The target was a DUF2190 family protein from Paenibacillaceae.

Target sequence: MARFVRSDGGYNQPTTVGIPVAASQTINVGDIIQITAASGLASAAIASSTTVVGVAQNAITTGASPTAQDIVYIIPAEDNVFRVAYSGTTKTSIAQADLYGTLFNLANKTTVNLDNTTGGMCQIVGYNNAQQTADVVFAVAKKV

Starting nanobody, numbered sequentially: EVQLVESGGGLVQAGGSLRLSCVASGIILSRLYNAWYRQPPGNERDWVATIIARQTVYADSVKGRFTVSRDNAKNTLYLQMNSLEPEDTATYYCWDQEHRIWGQGTLVTVSS

A model of the two together, with the target as the first chain:
């Protein structure tokens, strides 16, 4: 599961944002959350996700016809650092040289893929190879 | 009372630009999920863009052409629309998720 580590503001308990959830989702606490381009609704991230908006703080399951009451609360991706498991068969660990450099893609809604750097979105800012975790900042396209 | 009021719509030639405004009262837009939607004539309301804090997310059909922004001092959400196409013709609505409120909409017509 992805876990909040810190924010730029130094908060231990950052503000959450409620986002309406897409149809047919099973979201667990600590799932990485994207916004679907077809609907603007939250869904669990996948390996091909290009827009991550945050990490889920509640579990929710939606059927075929969700309503505006079907909400996931996220800690936003922007300005926050998260601890995420990593995977890789070619690259099996993180090195100091990886910090603030290569952007890695997700393997799934809870895991960074060290073997996938094409168009990546996870910037590594810390790590623990004994636990196989990375502290990541998710790249965002624009700021307001 | 919470209110969202859209403005800036009008008639524009294909390839042109418009900037829409959504002025909020009774809420503070900072750190909220706010979105632009549009309803083409005779069709359902479609999602256009979302802003979450400072992060922006766009529907594929408008990515690269539309930019959402927020002016916190004016409590106003903007949608800058460039390279407009006839398919962008719709009534554009501002949405606030926390209060589940729509504005009244502003009509954009894009002619060939």
């Amino acid at each position: 599961m992805a876990r909040f580590v810190r924010s730029d503001g130094g908060y231990n308990q950052p503000t959450t944002v409620g986002i309406p959830v897409a149809a047919s989702q099973t979201i667990n606490v600590g799932d990485i959350i994207q916004i679907t381009a077809a609907s603007g609704l939250a869904s669990a991230a996948i390996a091909s996700s290009t827009t991550v908006v945050g990490v889920a703080q509640n579990a929710i399951t939606t059927g075929a016809s969700p309503t505006a009451q079907d909400i996931v609360y996220i800690i936003p991706a922007e300005d926050n650092v998260f601890r995420v498991a990593y995977s890789g068969t070619t690259k099996t660990s993180i090195a100091q040289a990886d910090l603030y450099g290569t952007l890695f893609n997700l393997a799934n809604k809870t895991t960074v893929n060290l073997d996938n750097t094409t168009g990546g979105m996870c910037q590594i800012v810390g790590y623990n190879n004994a636990q196989q975790t990375a502290d990541v900042v998710f790249a965002v396209a624009k700021k307001v | 009372e919470v209110q969202l009021v859209e403005s800036g719509g009008g008639l524009v030639q294909a390839g042109g630009s418009l900037r829409l405004s959504c002025v909020a009262s009774g809420i503070i837009l900072s750190r909220l999920y706010n979105a632009w939607y549009r309803q083409p004539p005779g069709n359902e309301r479609d999602w256009v863009a979302t802003i979450i804090a400072r992060q922006t997310v766009y529907a594929d059909s408008v990515k690269g052409r539309f930019t959402v922004s927020r002016d916190n001092a004016k409590n106003t959400l903007y949608l800058q629309m460039n390279s407009l196409e006839p398919e962008d013709t719709a009534t554009y609505y501002c949405w606030d998720q926390e209060h589940r409120i729509w504005g009244q909409g502003t009509l954009v017509t894009v002619s060939s």

All structures and binding outcomes described here were computed, not measured.

The first step, Q55I, replaced a CDR2 glutamine that hydrogen-bonded to the target's Val52 backbone and lay against its Val53 and Val140. Predicted affinity was essentially unchanged, and the starting design remained the running best. Ile55 added contacts with target Ala77 and Glu78, perhaps offsetting the lost hydrogen bonding.

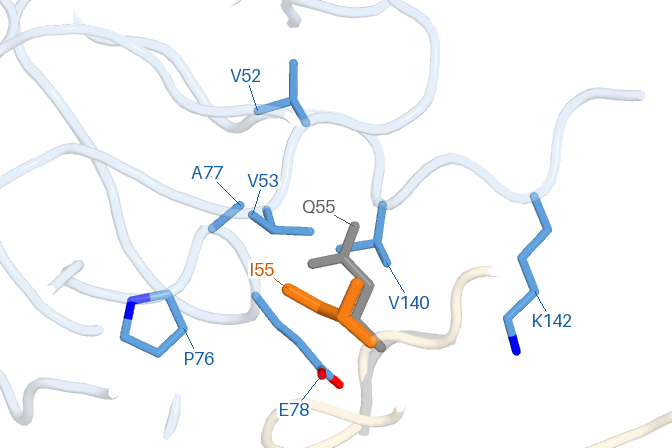
Q55I near target Val52, Val53 and Val140, with the old side chain gray, the new one orange and target residues blue. These views use one predicted model apiece and draw its polar contacts as dashes; the text goes by what most predictions agree on, which may be fewer bonds.

In V57S/R100P, binder Val57 had rested on target Ile35 and Thr51, while Arg100 in CDR3 had only grazed Gln69 and Ile71. The modelled interaction became far weaker, with no reliable binding geometry. Serine may have removed useful nonpolar contact, or proline may have distorted CDR3.

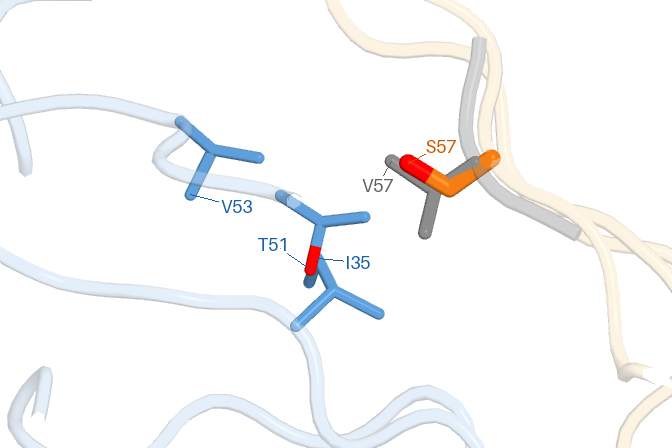
V57S beside target Ile35, Thr51 and Val53.

Y33F/Q97Y altered CDR1 and CDR3. Binder Tyr33 had contacted target Val17 and Ile19 and hydrogen-bonded to the Gly40 backbone; Gln97 had brushed Gly18, Pro20 and Ile71. The pair was expected to enhance affinity and became the running best. Phe33 sat against Ile19 and Pro20, while Tyr97 engaged the residues glutamine had brushed and hydrogen-bonded to the Gly18 backbone. Fuller aromatic coverage of this strand probably helped, although neither substitution was tested alone.

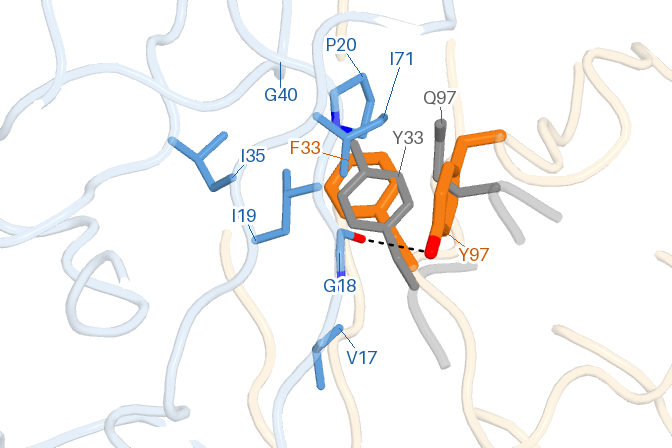
Y33F/Q97Y along target Gly18, Ile19, Pro20 and Ile71.

I51K/Y97R replaced that new tyrosine together with binder Ile51, which had no lasting target contact. Predicted affinity fell sharply. The nanobody shifted, and Arg97 kept the bond to target Gly18 but lost Pro20 and Ile71. Losing the ring may have mattered, as may the charge of Lys51, which also made no lasting contact.

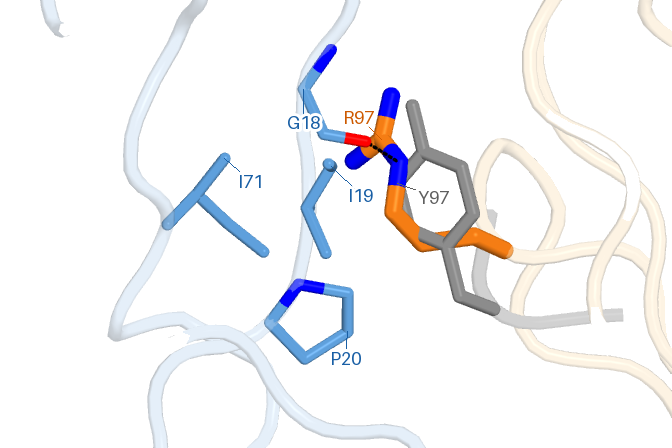
Y97R near target Gly18, Pro20 and Ile71.

The next step, T50S, removed a methyl group from a CDR2 residue at the edge of target Gly40. The modelled interaction got weaker. Ser50 made no stable contact, and binder residues 54 and 56 lost backbone hydrogen bonds to target Lys143 and Ala141, suggesting that threonine helped position the loop.

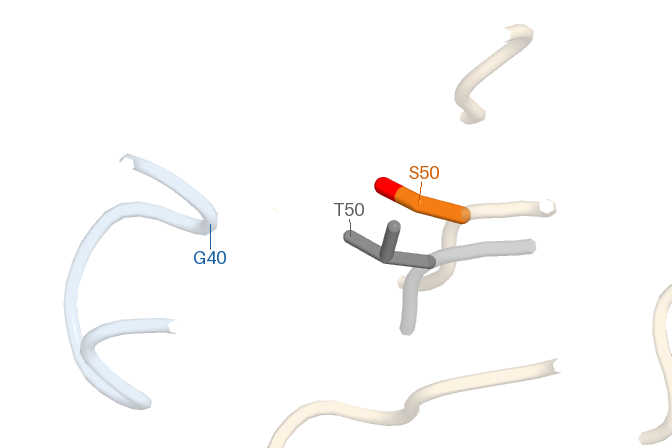
T50S beside target Gly40.

F33V/I52L changed binder Phe33, on target Ile19 and Pro20, and Ile52, on Val17, Ile19 and Val53. A large reduction in affinity was predicted. Val33 hardly reached the target and Leu52 lost Val53, so this hydrophobic patch appeared to need the right size and shape as well as nonpolar character.

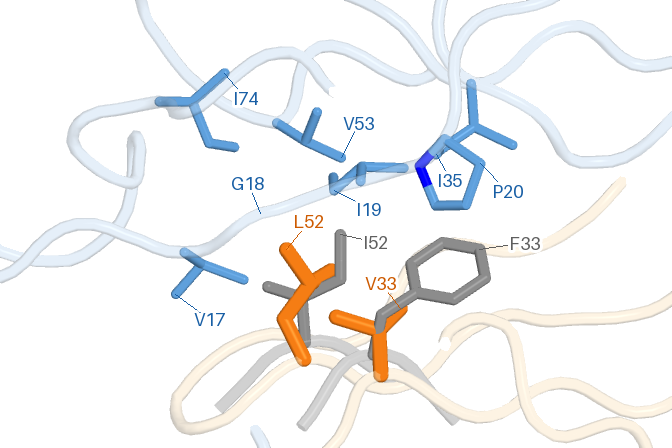
F33V/I52L near target Val17, Ile19, Pro20 and Val53.

I52M/V57P/Y97H/R100F replaced the binder's contacts with target Val17, Ile19 and Val53 (Ile52), Ile35 and Thr51 (Val57), Gly18, Pro20 and Ile71 (Tyr97), and Ala68 (Arg100). The modelled interaction weakened greatly. No dependable complex emerged, and the loss could not be assigned to any one substitution.

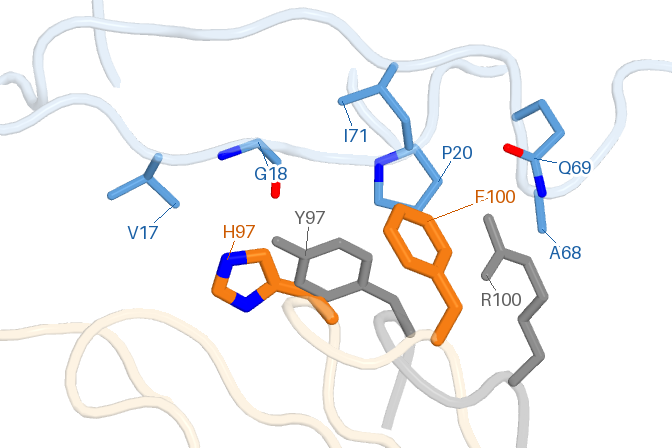
Y97H and R100F near target Gly18, Pro20, Ala68 and Ile71.

I52M/V57S confined the changes to the two CDR2 side chains covering target Val17, Ile19, Val53, Ile35 and Thr51. This too was expected to reduce affinity greatly, and the binder's placement was uncertain. Flexible methionine and small, polar serine may have filled the surface less well than the β-branched originals.

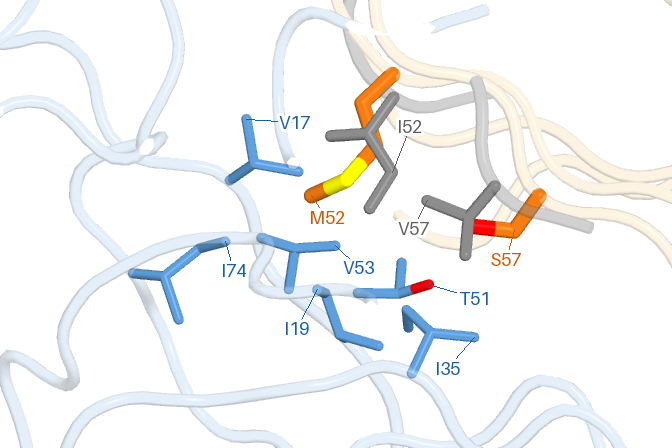
I52M/V57S near target Val17, Ile19, Ile35 and Thr51.

F33D/R54Y exchanged the binder's ring on target Ile19 and Pro20, along with the arginine that formed salt bridges to Glu78 and Asp79. Predicted binding was much weaker, without a credible arrangement of the chains. Placing a carboxylate on a nonpolar patch and removing a complementary charge were both plausible causes.

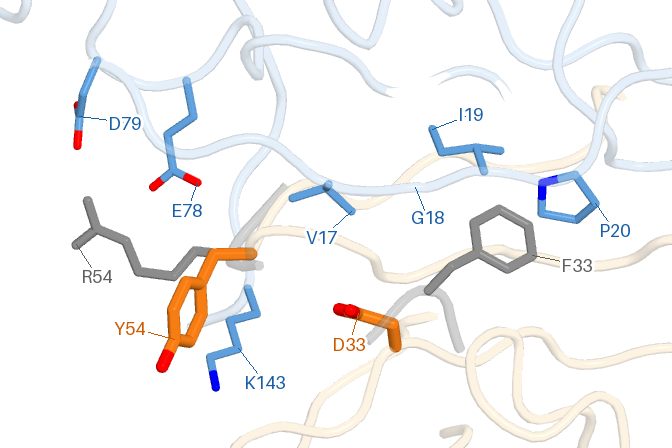
F33D/R54Y, laid onto the earlier design's pose, near target Ile19, Pro20, Glu78 and Asp79.

R100G removed a CDR3 side chain that lay against target Ala68. The modelled interaction got stronger, making this the running best. Gly100 had no persistent contact and binder Tyr97 lost target Ile71, so the contacts did not explain the gain.

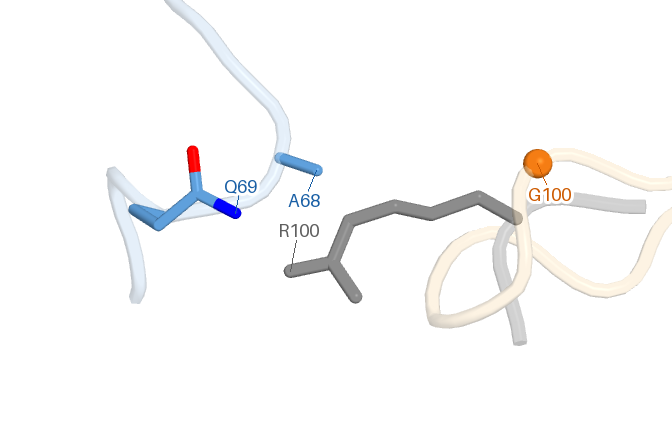
R100G near target Ala68 and Gln69.

In L32Y/F33Y/T56P/Y97Q, binder Leu32 had lacked a regular contact, Phe33 had touched target Ile19 and Pro20, and Tyr97 had touched Pro20 and Ala68. Thr56 had contacted Lys143 and formed a backbone hydrogen bond with Ala141. Predicted affinity declined. Tyr32 stayed clear of the target, Tyr33 regained the Gly40 bond, and Gln97 met Pro20 and Ile71. Pro56, lacking an amide hydrogen, lost the Ala141 bond, one possible reason for the decline.

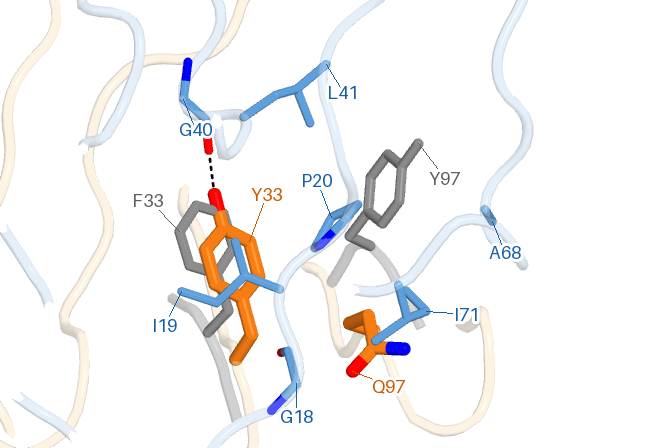
F33Y and Y97Q near target Ile19, Pro20, Gly40 and Ile71.

T56I changed only the binder threonine adjoining target Ala141 and Lys143. The result was a weaker modelled interaction. Ile56 kept the backbone bond and added Lys142, while binder Ser69 lost contact with Lys143. These small differences gave no clear explanation.

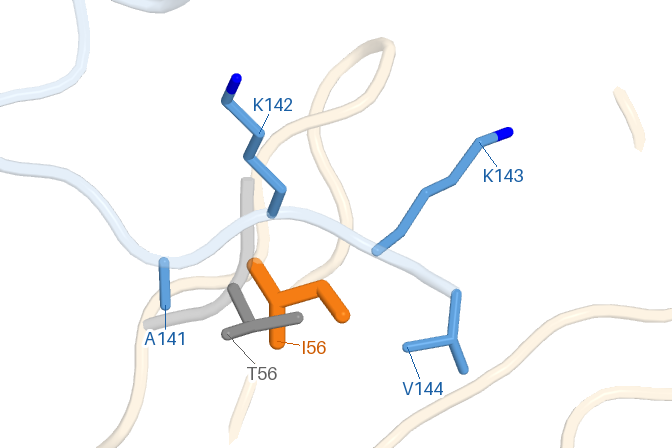
T56I beside target Ala141, Lys142 and Lys143.

F33Y/T56K again altered the binder ring on target Ile19 and Pro20 and the threonine bonded to Ala141. It was expected to reduce affinity. Tyr33 added its bond to target Gly40, but Lys56 held no contact and binder Arg54 lost its backbone bond to Lys143. Repulsion from target Lys142 and Lys143 may have loosened the loop.

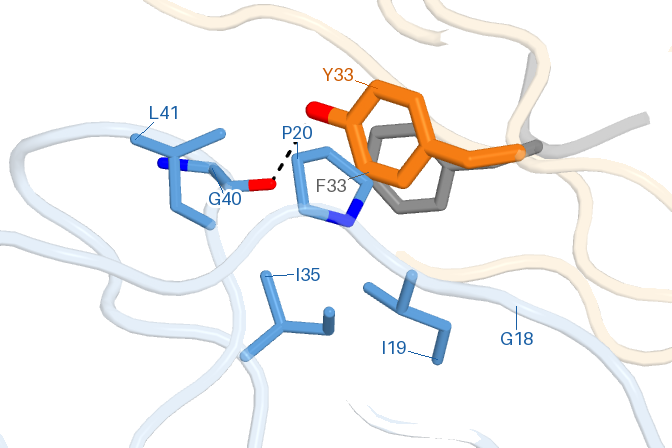
F33Y near target Ile19, Pro20 and Gly40.

T50Q/I51N/I52H/V57L reworked CDR2. Binder Thr50 and Ile51 had skimmed target Gly40 and Lys143, respectively; Ile52 had covered Val17, Ile19 and Val53, and Val57 had met Thr51. The modelled interaction was far weaker and had no well-defined geometry. More polar side chains at the hydrophobic centre may have contributed.

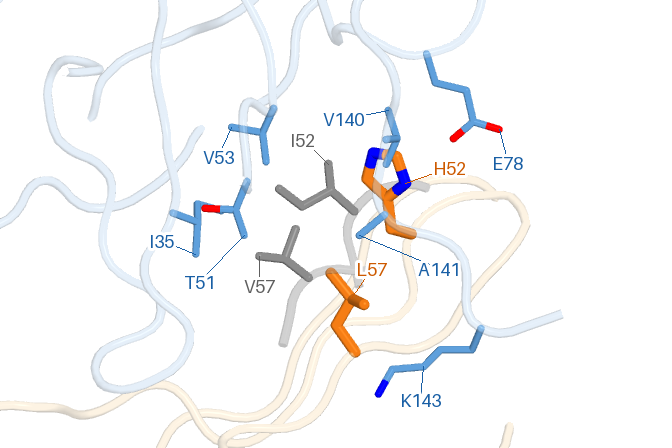
I52H and V57L near target Ile35, Thr51 and Val53.

V57L/W95Y replaced binder Val57, against target Thr51, and Trp95, against Leu41. Predicted affinity dropped steeply, and the binder could not be placed reliably. Leucine's different branching or tyrosine's smaller ring could have spoiled the fit.

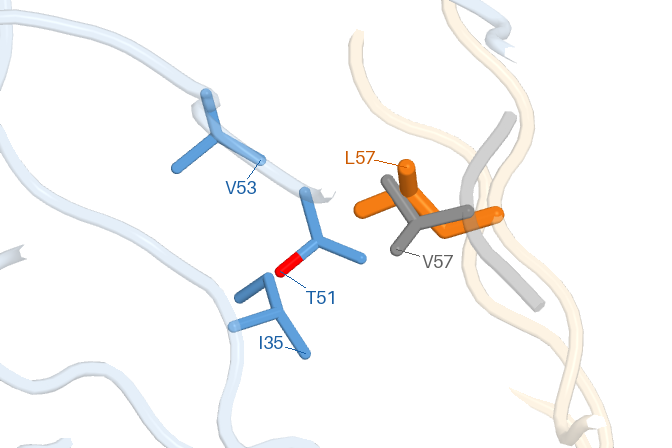
V57L beside target Ile35, Thr51 and Val53.

A53R/T56L changed binder Ala53, which lightly touched target Glu78, and Thr56, beside Ala141 and Lys143. The modelled interaction strengthened, and the pair joined the running best. Arg53 formed a salt bridge with Glu78 and contacted Val17 and Pro76, while Leu56 kept the Ala141 bond and lay along Lys142 and Lys143. Because similar contacts had not helped Ile56, the arginine was a plausible but unproven source of the gain.

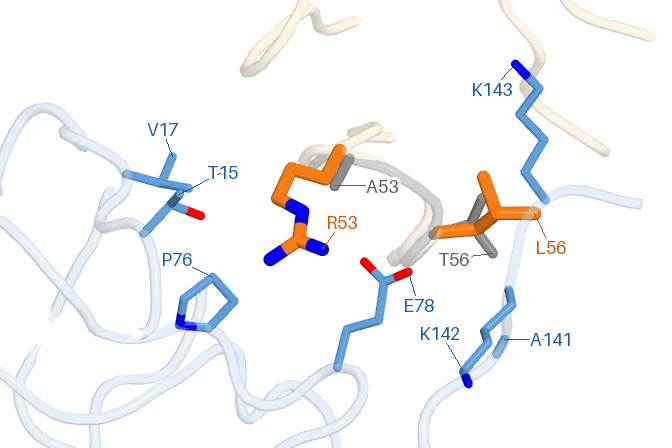
A53R/T56L near target Val17, Pro76, Glu78, Lys142 and Lys143.

In R31E/L32R/F33Y/Q55I, binder Arg31 had made no consistent contact, Leu32 had touched target Val17, and Phe33 had touched Ile19. Gln55 had bonded to the Val52 backbone and contacted Val53 and Val140. The combination was expected to enhance affinity and was carried forward. Glu31 grazed Val17, Arg32 made no steady contact, and Tyr33 added Pro20 and the Gly40 bond. Ile55 spanned target Val53, Pro76, Ala77, Glu78 and Val140. Broader packing may have helped, but Q55I alone had been neutral earlier, so the gain could not be credited to it.

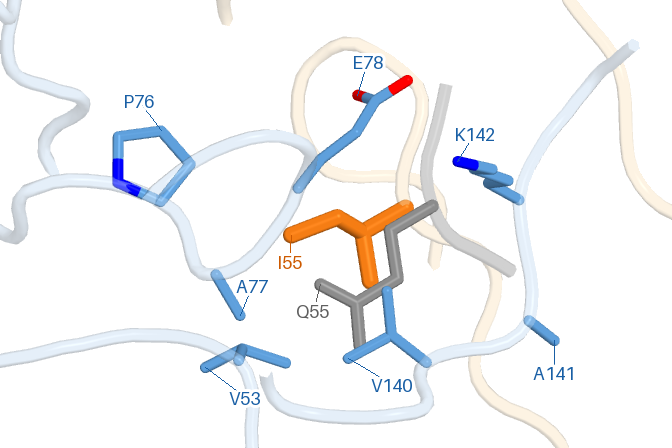
Q55I among target Val53, Pro76, Ala77, Glu78 and Val140.

I55Q/V57I reversed that isoleucine substitution and enlarged binder Val57, which rested on target Ile35 and Thr51. Predicted affinity held about level, and the running best was retained. Gln55 recovered its bond to target Val52 but covered less surface, while Ile57 additionally reached Val53. Preserved β-branching may explain why isoleucine was tolerated at 57.

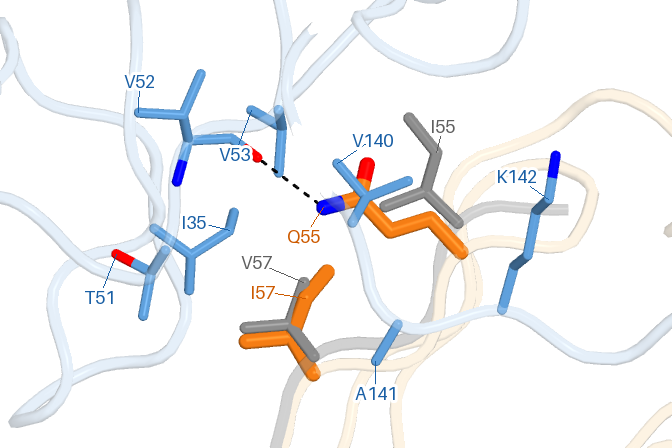
I55Q/V57I near target Ile35, Thr51, Val52, Val53 and Val140.

The best design overall carried R31E/L32R/A53R/Q55I/T56L/Q97Y/R100G, with Tyr33 restored. Its modelled interaction was far stronger than that of the starting nanobody, and its interface was predicted with confidence.

Best sequence: EVQLVESGGGLVQAGGSLRLSCVASGIILSERYNAWYRQPPGNERDWVATIIRRILVYADSVKGRFTVSRDNAKNTLYLQMNSLEPEDTATYYCWDYEHGIWGQGTLVTVSS

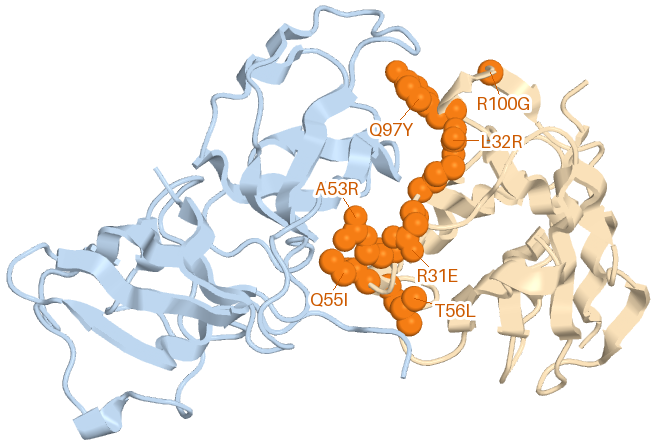
The final complex, with the target pale blue, the binder pale orange and side chains that differ from the start as orange spheres.

Overall, the predictions favored β-branched nonpolar side chains at the centre of the interface: binder Ile52 on target Val17, Ile19, Ile35 and Val53, and valine or isoleucine at 57 on Ile35 and Thr51. Aromatic residues surrounded them, with tyrosine or phenylalanine at 33 and tyrosine at 97 near target Pro20, and Trp95 on Leu41. Framework Trp47 and Tyr37, never varied, met the target around Ser39.

At the polar edge, the predictions favored binder Arg54 opposite target Glu78 and Asp79, and backbone hydrogen bonds from positions 54 and 56 to Lys143 and Ala141. Arg53 accompanied Leu56, although in the best design it hydrogen-bonded to target Thr15 and the Thr16 backbone instead of pairing with Glu78. Position 55 accepted glutamine or isoleucine, and glycine was preferred to arginine at 100.

The predictions disfavored serine at 50 and isoleucine at 56 as single substitutions. Evidence from combined substitutions also argued against small or acidic residues at 33, replacing Ile52 or Tyr97, proline or lysine at 56, and serine, proline or leucine at 57.